The target is a predicted bacterial endonuclease containing a URI domain: MSWAVYLIKCADNTFYTGVTTDIERRVNEHNTDDKKGAKYTRARRPVALVWSEEHPNRTKACQREYEIKRWPRAKKVELTGGI

The starting binder is an antibody Fv: VH: QVQLVQSGAEVKKPGASVKVSCKASGYSFAFHHMNWVRQATGQGLEWMGWIFPSNGNTGYAQKFQGRVTMTRNTSISTAYMELSSLRSEDTAVYYCARPGFGSRRYSWGYWGQGTTVTVSS VL: QSVLTQPPSVSAAPGQKVTISCSGSSSNIGKDYVSWYQQLPGTAPKLLIYDDDERLSGIPDRFSGSKSGTSATLGITGLQTGDEADYYCGTHSDKGDNPAVFGGGTKLTVL

A model of the two together, with the target as the first chain:
């Protein structure tokens, strides 16, 4: 299974960046699972996937996640095509 | 085993429209951008635009603004590209393509087989 | 006119090495990743190299990518007749009307 870096848009129009091997499961966890989700997204539901990027292994995905997390909002918006 | 299977060849007259389909399998269709690229006979590749199937958002190449519409039906994992007001120079093979591995969504690892559209009177 | 410049053709004998250049600018190759595609006659493009120099699984190691400044290069060693194809570079551009840009293509002939 490949690793994905993903970007979700929260109800307050902020972004959350993460990594997973299963995008569908992870987005569902953010929206519905108070234990497996994240504190940040739990407070800002519903969330919606707006971008993803596949990588061959966890190391590459995590490096990319770290890079994207530090980007200004305008650059993250470019990934989504200008939502 | 990502697979993108496109609709069959089309012959159209100038002024008509064409709608090409791209049925996806082997991945979560809604969660990956789908791109459309065309290639006229003996010419290079020309990007037309993208759609993000989850929300239906699109971005079109400036050349095609006003003539192209990209849509999808997520229940059947199918993307569509419709080009209107066809001209002879729109004669080309039209491809759907999805990002593969890479740091940008413009590195396309998965391509459909292509759909030939011929515009002639 | 393509945004990225490639030689229109290159040729070499079987077993030899060839390089295909892709010249761009600081708004594309100079700040973003380059991909390389092979297109065999009558087929869709096939991604060979992503992120400048990362070879896809299943692509022979005689295909390699590199980048210096605003130019990228595809190298092919040990040429085989099956390598006859058109080769395209592609990348992102933050200048002009289109974020996705390609080179004009290079026809490789194996003589």
């Amino acid at each position: 299974m490949s690793w994905a870096v993903y970007l979700i848009k929260c109800a307050d129009n902020t972004f959350y960046t993460g990594v997973t091997t299963d995008i569908e499961r992870r987005v569902n966890e953010h929206n519905t699972d108070d234990k497996k989700g994240a504190k940040y997204t739990r407070a800002r539901r519903p969330v919606a996937l707006v971008w993803s990027e596949e990588h061959p292994n966890r190391t590459k995905a995590c490096q990319r996640e770290y890079e994207i997390k530090r980007w200004p909002r305008a650059k993250k918006v470019e990934l989504t095509g200008g939502i | 085993q990502v697979q993108l299977v496109q609709s069959g060849a089309e012959v159209k007259k100038p002024g008509a429209s064409v709608k090409v389909s791209c049925k996806a399998s082997g991945y979560s269709f809604a969660f990956h951008h789908m791109n459309w690229v065309r290639q006229a006979t003996g010419q290079g590749l020309e990007w037309m635009g993208w759609i993000f199937p989850s929300n239906g958002n699109t971005g079109y190449a400036q050349k095609f603004q006003g003539r192209v519409t990209m849509t999808r039906n997520t229940s059947i994992s199918t993307a569509y590209m419709e080009l209107s007001s066809l001209r002879s120079e729109d004669t080309a093979v039209y491809y759907c393509a999805r990002p593969g591995f890479g740091s940008r969504r413009y590195s396309w690892g998965y391509w459909g087989q292509g759909t030939t559209v011929t515009v002639s009177s | 006119q393509s945004v990225l410049t490639q030689p229109p053709s290159v040729s070499a004998a079987p077993g030899q090495k060839v390089t295909i250049s892709c010249s761009g600018s600081s708004s594309n190759i100079g700040k973003d990743y380059v991909s390389w595609y092979q297109q065999l006659p009558g087929t869709a493009p096939k991604l060979l190299i992503y992120d400048d120099d990362e070879r896809l699984s299943g692509i022979p190691d005689r295909f390699s990518g590199s980048k210096s400044g605003t130019s990228a290069t595809l190298g092919i060693t040990g040429l085989q007749t099956g390598d006859e194809a058109d080769y395209y570079c592609g990348t992102h551009s933050d200048k002009g009307d289109n974020p996705a840009v390609f080179g004009g293509g290079t026809k490789l002939t194996v003589l």

Antibody residues carry H: for the heavy chain or L: for the light chain, and target residues have no prefix. Numbering is sequential along each chain and does not follow an antibody scheme. All structures here are computed, and every verdict on binding comes from a prediction of the interface, with nothing measured.

The site centres on a target strand running from L49 to H55, with helices around it. The heavy chain makes most of the contacts. Aromatic residues from CDR-H1 and CDR-H2 cover the hydrophobic stretch of L49, V50 and W51, while CDR-H3 holds E54 through a salt bridge from H:R98 and a backbone hydrogen bond from H:G102. Each design is built on the best one so far, called the template, and is compared with it.

The first change, H:G100K, puts a lysine in place of a CDR-H3 glycine that only grazes E54. The design ranks about level with the template, which stays as it is. Lysine could in principle pair with the glutamate, but it grazes E54 just as the glycine does, and no salt bridge appears.

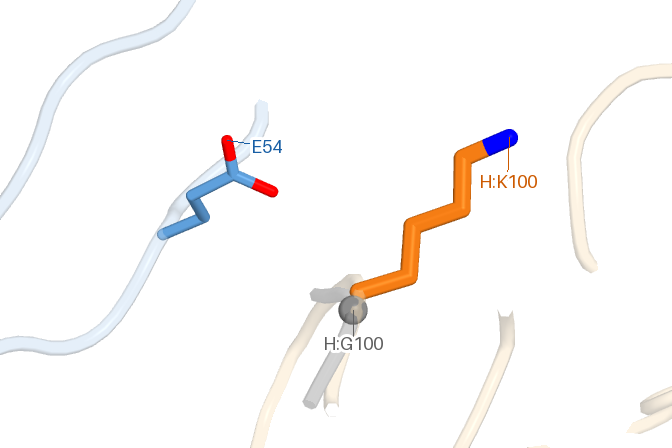
H:G100K beside E54, with the old residue in gray, the new one in orange and target residues in blue. Throughout, dashed lines are the polar contacts of just the one model drawn; only those that persist from model to model count as bonds in the text.

H:Y110F removes the hydroxyl from another CDR-H3 residue in marginal contact with E54. The ranking hardly moves, and the tyrosine stays. Phenylalanine has no lasting contact with the target, which suggests that the original touch contributes little.

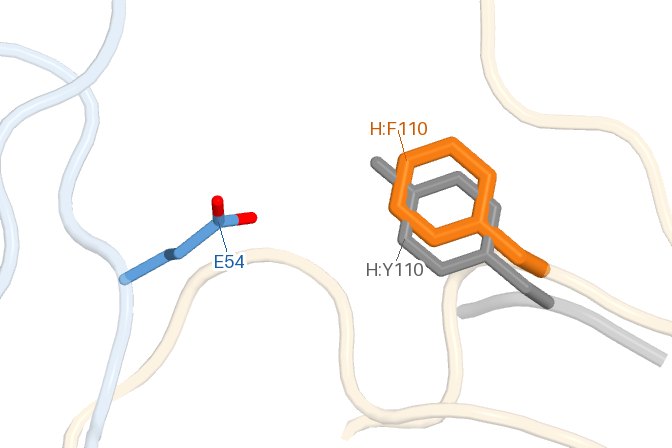
The change H:Y110F, shown with target residue E54.

In CDR-L2, L:E54D shortens a glutamate that forms a salt bridge with the target's K60. The result is roughly a tie, so the change is not kept. Aspartate still reaches K60, and this pairing seems to tolerate either length of acidic side chain.

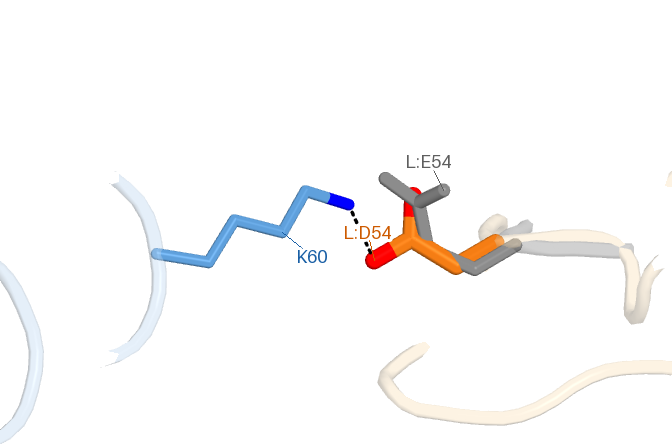
L:E54D and the target's K60.

H:N55D turns a CDR-H2 asparagine with no stable target contact into an aspartate. This design ranks far lower and is dropped. The prediction no longer places the antibody with any certainty, so contacts cannot explain the loss. One possibility is that a negative charge is costly near the hydrophobic part of the site, where it could lose water without gaining a partner.

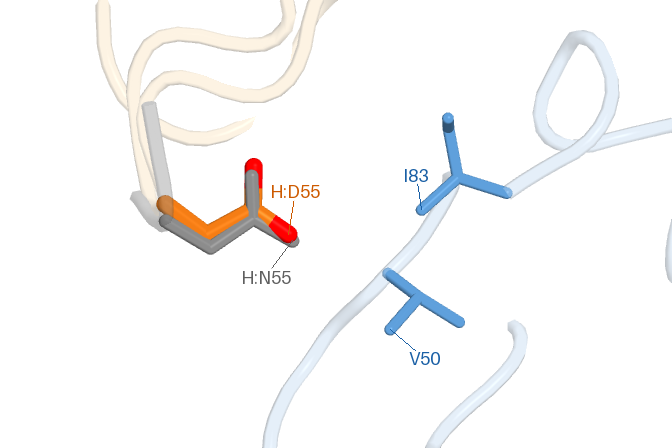
H:N55D, with V50 and I83 of the target.

H:S103P alters a CDR-H3 serine that rests against R64 and hydrogen-bonds to it through the backbone. It ranks lower than the template, and serine is retained. Proline keeps both interactions, so the contacts offer no explanation. Its ring restricts the backbone, which may suit this loop poorly.

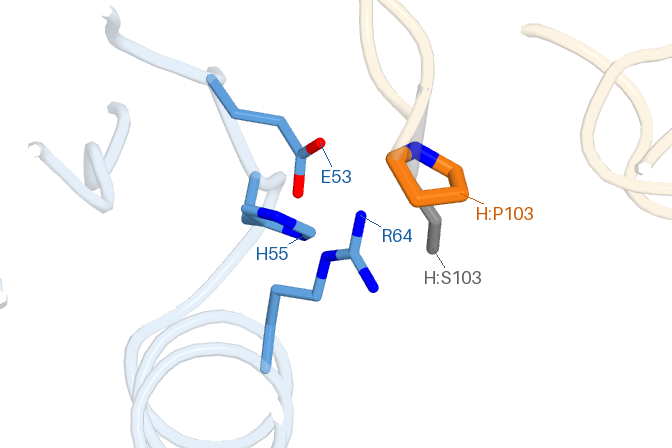
H:S103P among target residues E53, H55 and R64.

Nearby in CDR-H3, H:F101I replaces a phenylalanine that lies against S2, E54, H55 and P56. The design ranks higher and becomes the template.

Isoleucine gives up S2 but keeps E54, H55 and P56. The rest of the loop adjusts too: H:R104 now leans on R64, while the backbone hydrogen bonds from H:S103 to R64 and from H:R104 to E53 disappear. A compact, branched side chain may fit the end of the strand better than a flat ring, though the benefit could also come from the way the loop resettles.

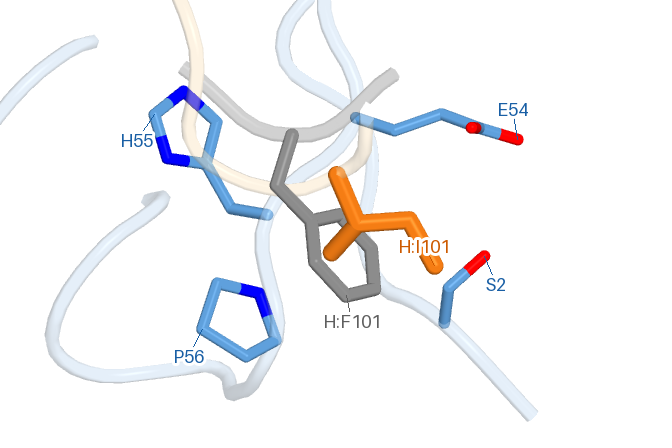
H:F101I, shown with S2, E54, H55 and P56.

H:I101V trims one carbon from that isoleucine, which sits against E54, H55 and P56. The ranking falls, and isoleucine stays. Valine reaches only E54. Since both residues are branched and hydrophobic, the likely difference is the length needed to cover H55 and P56.

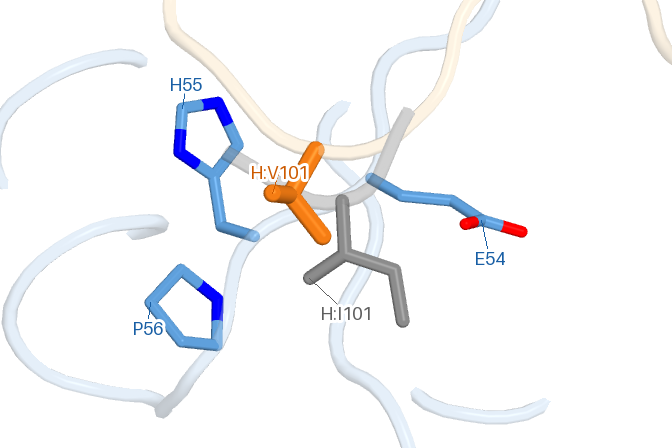
H:I101V next to the target's E54, H55 and P56.

In the template, H:R105 of CDR-H3 hydrogen-bonds to the backbone of E78 and rests on L79. H:R105W puts tryptophan there. This design ranks lower and is set aside. The tryptophan only brushes E78 and L79, and neighbouring H:R104 loses its packing against R64. The bulky ring apparently finds no seat that makes up for the arginine's contacts.

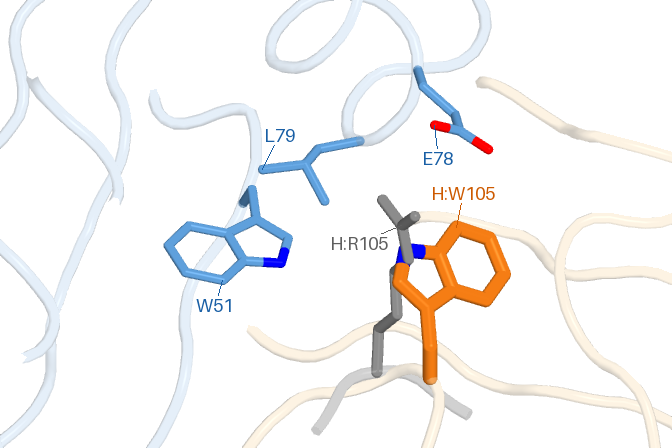
H:R105W with target residues W51, E78 and L79.

H:R105F exchanges the same arginine, with its contacts to E78 and L79, for phenylalanine. It ranks higher, so the template now carries H:F101I + H:R105F.

The ring settles against W51 and L79, and the residue's backbone hydrogen-bonds to E53. Other loops gain contacts as well. H:H33 bonds to the backbone of L79, H:W50 meets L79, and H:N57 trades its contact with I83 for a hydrogen bond to the backbone of T80. W51 and L79 seem to form a hydrophobic patch that accommodates a phenyl ring but not the larger ring system of tryptophan.

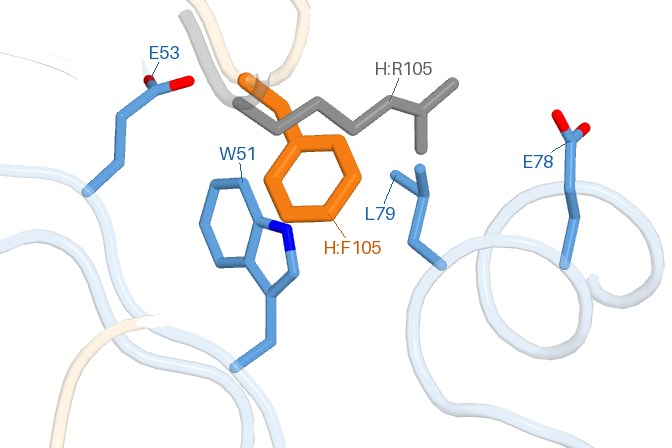
H:R105F with target residues W51, E53, E78 and L79.

H:H32F changes a CDR-H1 histidine that hydrogen-bonds to S52 and touches E54. The design ranks alongside the template and is not adopted. Phenylalanine loses the hydrogen bond but spreads across I23, S52, E53 and E54, so broader packing plausibly offsets the missing polar contact.

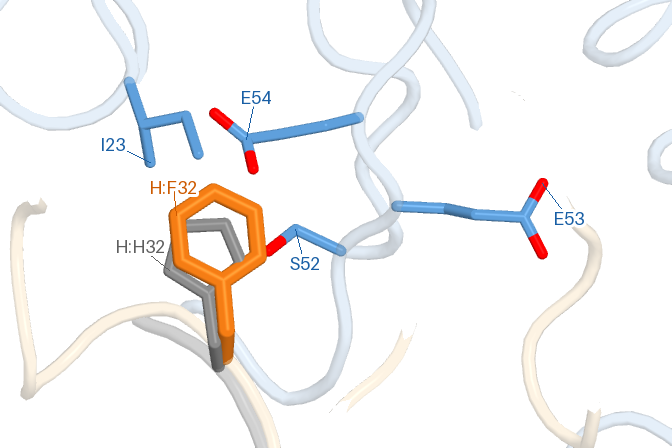
H:H32F, shown with I23, S52, E53 and E54.

H:R104N replaces the CDR-H3 arginine that lies against R64, an arrangement that puts two positive charges close together. The neutral version ranks lower, and the arginine remains.

Asparagine makes no sustained contact with the target. H:S103 picks up packing and a backbone hydrogen bond with R64, but H:F52 loses W51 and H:F105 loses its bond to E53. Arginines can stack despite their like charges, and here that packing may help position the loop enough to outweigh the repulsion.

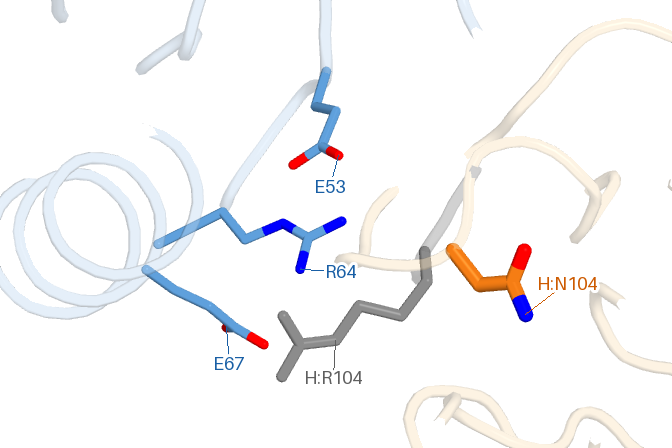
H:R104N near the target's E53, R64 and E67.

In CDR-L1, L:Y33R swaps a tyrosine that just skims E67 for arginine. The design ranks far below the template and is discarded. The arginine forms a salt bridge with E67 but also comes close to the positive R64. The antibody shifts on the target, losing the contacts of H:H33 and H:W50 with L79 and of H:N57 with T80. The new charge pair probably cannot pay for that wider disruption.

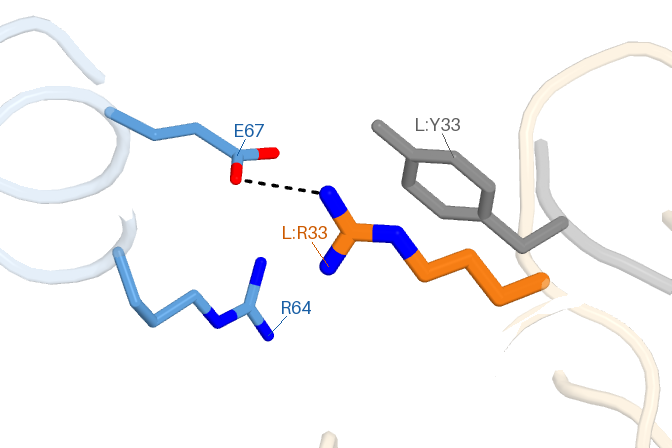
L:Y33R with R64 and E67 of the target.

H:F105S removes the CDR-H3 ring that sits against W51 and L79, at a position whose backbone bonds to E53. Serine ranks lower, leaving the template unchanged. It keeps the backbone bond and adds a hydrogen bond to W51, but the packing is gone. A small polar group seems a poor substitute for covering this hydrophobic surface.

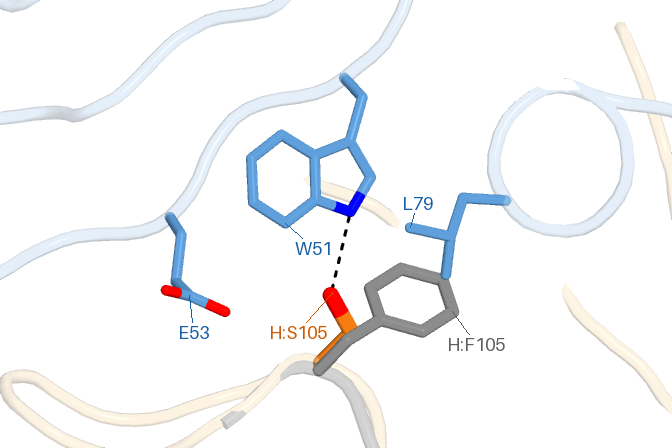
H:F105S beside W51, E53 and L79.

H:F105M puts a flexible hydrophobic chain in place of the same phenylalanine, with its contacts to W51, E53 and L79. Again the design ranks lower, and phenylalanine stays. Methionine does lie against W51 and L79, but the backbone bond to E53 is lost. Elsewhere, H:R104 gains a salt bridge with E53 and H:N57 touches I83. Hydrophobicity alone appears insufficient, and the shape and rigidity of the ring may matter too.

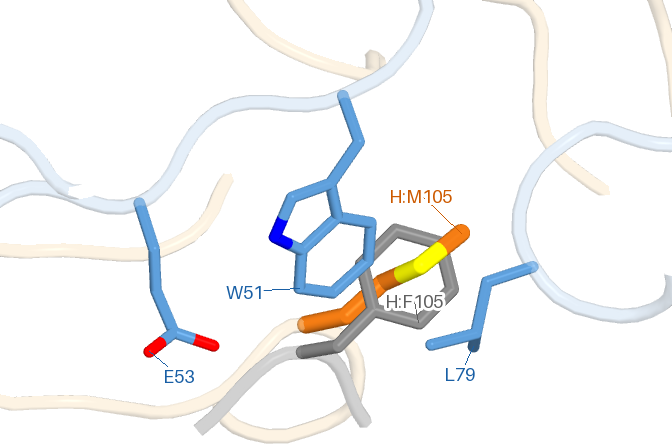
H:F105M beside W51, E53 and L79.

L:D97G strips the side chain from a CDR-L3 aspartate that has no persistent contact with the target. The ranking is essentially unchanged, and the aspartate is kept. Glycine makes no steady contact either, as expected for a position outside the interface.

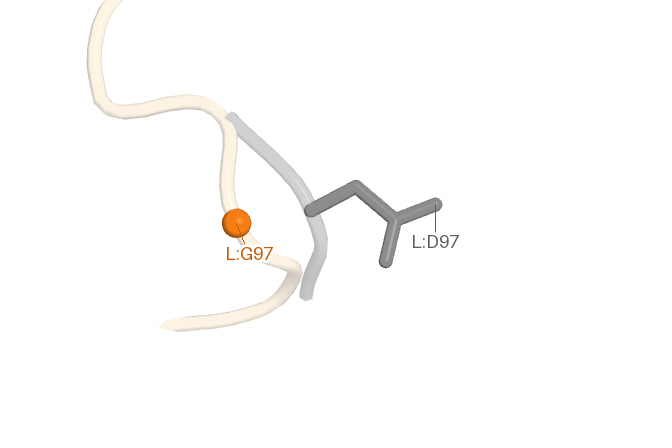
L:D97G, with no target residue close enough to be drawn.

Also in CDR-L3, L:P99Y replaces a proline that lightly touches E78. This design ranks about even with the template and is not carried forward. Tyrosine reaches L79 and H:F105 gains a contact with W71, but L:H92 loses its hydrogen bond to E78. The gains and the loss may simply cancel.

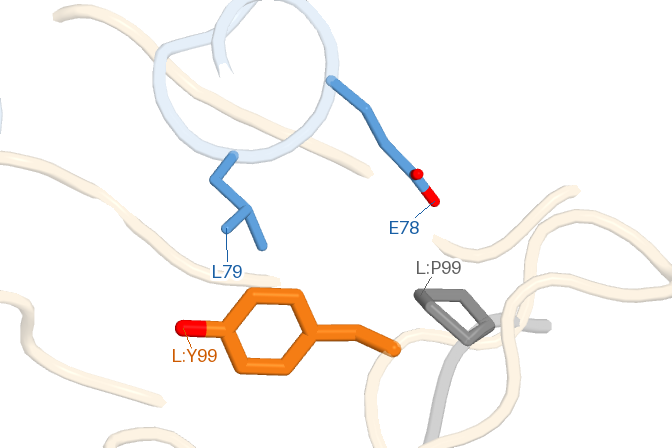
L:P99Y with target residues E78 and L79.

H:F31W enlarges a CDR-H1 phenylalanine that covers I23, E24 and L49 and bonds to S52 through its backbone. No real difference in rank results, so phenylalanine remains. Tryptophan makes the same contacts, suggesting that this spot has room for a larger ring but offers it nothing extra.

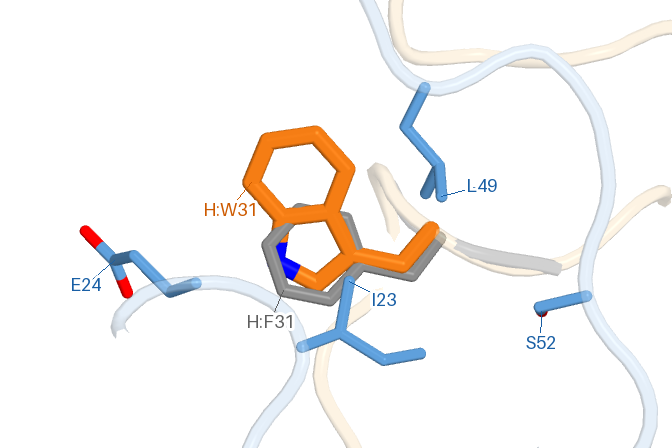
H:F31W, shown with I23, E24, L49 and S52.

H:F52V shrinks the CDR-H2 phenylalanine that lies across L49, V50 and W51. The design ranks far lower, and the template stands. No reliable placement of the antibody emerges, so there are no new contacts to read. Valine is probably too short to span this stretch of the strand, leaving the interface without a central support.

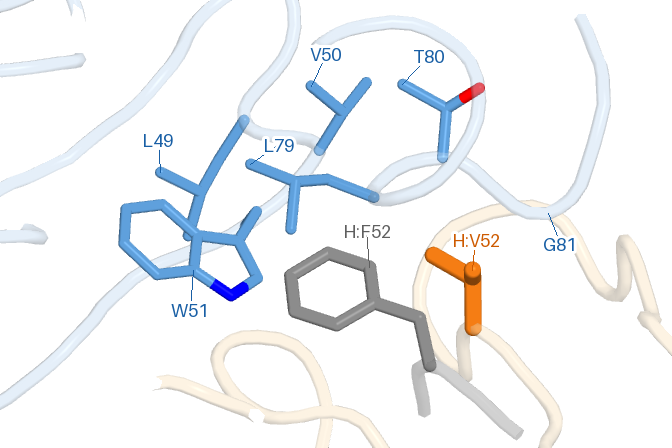
H:F52V with the target's L49, V50, W51, L79, T80 and G81.

The best design overall is H:F101I + H:R105F. It ranks far higher than the starting antibody, and its interface is predicted with confidence.

Its sequence is: VH: QVQLVQSGAEVKKPGASVKVSCKASGYSFAFHHMNWVRQATGQGLEWMGWIFPSNGNTGYAQKFQGRVTMTRNTSISTAYMELSSLRSEDTAVYYCARPGIGSRFYSWGYWGQGTTVTVSS VL: QSVLTQPPSVSAAPGQKVTISCSGSSSNIGKDYVSWYQQLPGTAPKLLIYDDDERLSGIPDRFSGSKSGTSATLGITGLQTGDEADYYCGTHSDKGDNPAVFGGGTKLTVL

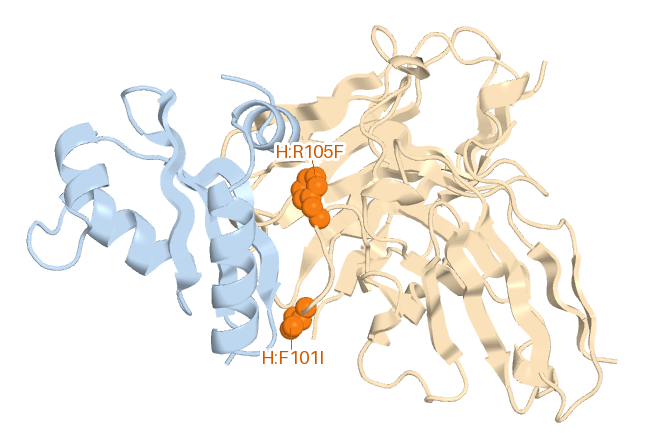
The whole final complex, with the target in pale blue, the binder in pale orange and the side chains changed by H:F101I + H:R105F as orange spheres.

Against this target, the predictions favor well-fitted aromatic cover over L49, V50, W51 and L79. H:F52 and H:F105 supply it, supported by H:H33 and H:W50. Position H:105 is particular about shape, with phenylalanine ranking above arginine, tryptophan, serine and methionine. At the other end of the strand, H:101 does best with isoleucine, which is smaller than phenylalanine yet long enough to reach H55 and P56. CDR-H1 is more forgiving, accepting phenylalanine or tryptophan at H:31 and histidine or phenylalanine at H:32.

Around this core, the best model holds E54 with H:R98 and the backbone of H:G102, and bonds H:H33 and H:N57 to the backbone of L79 and T80, although no design tests those antibody positions directly. At H:104, arginine is favored over asparagine even beside the positive R64.

The changes to avoid are those that cost the most predicted binding: shrinking H:F52 to valine, placing an aspartate at H:55, and placing an arginine at L:33. Proline at H:103 is also disfavored. The predicted gains come from matching the size and shape of hydrophobic CDR-H3 side chains to the target surface beneath them.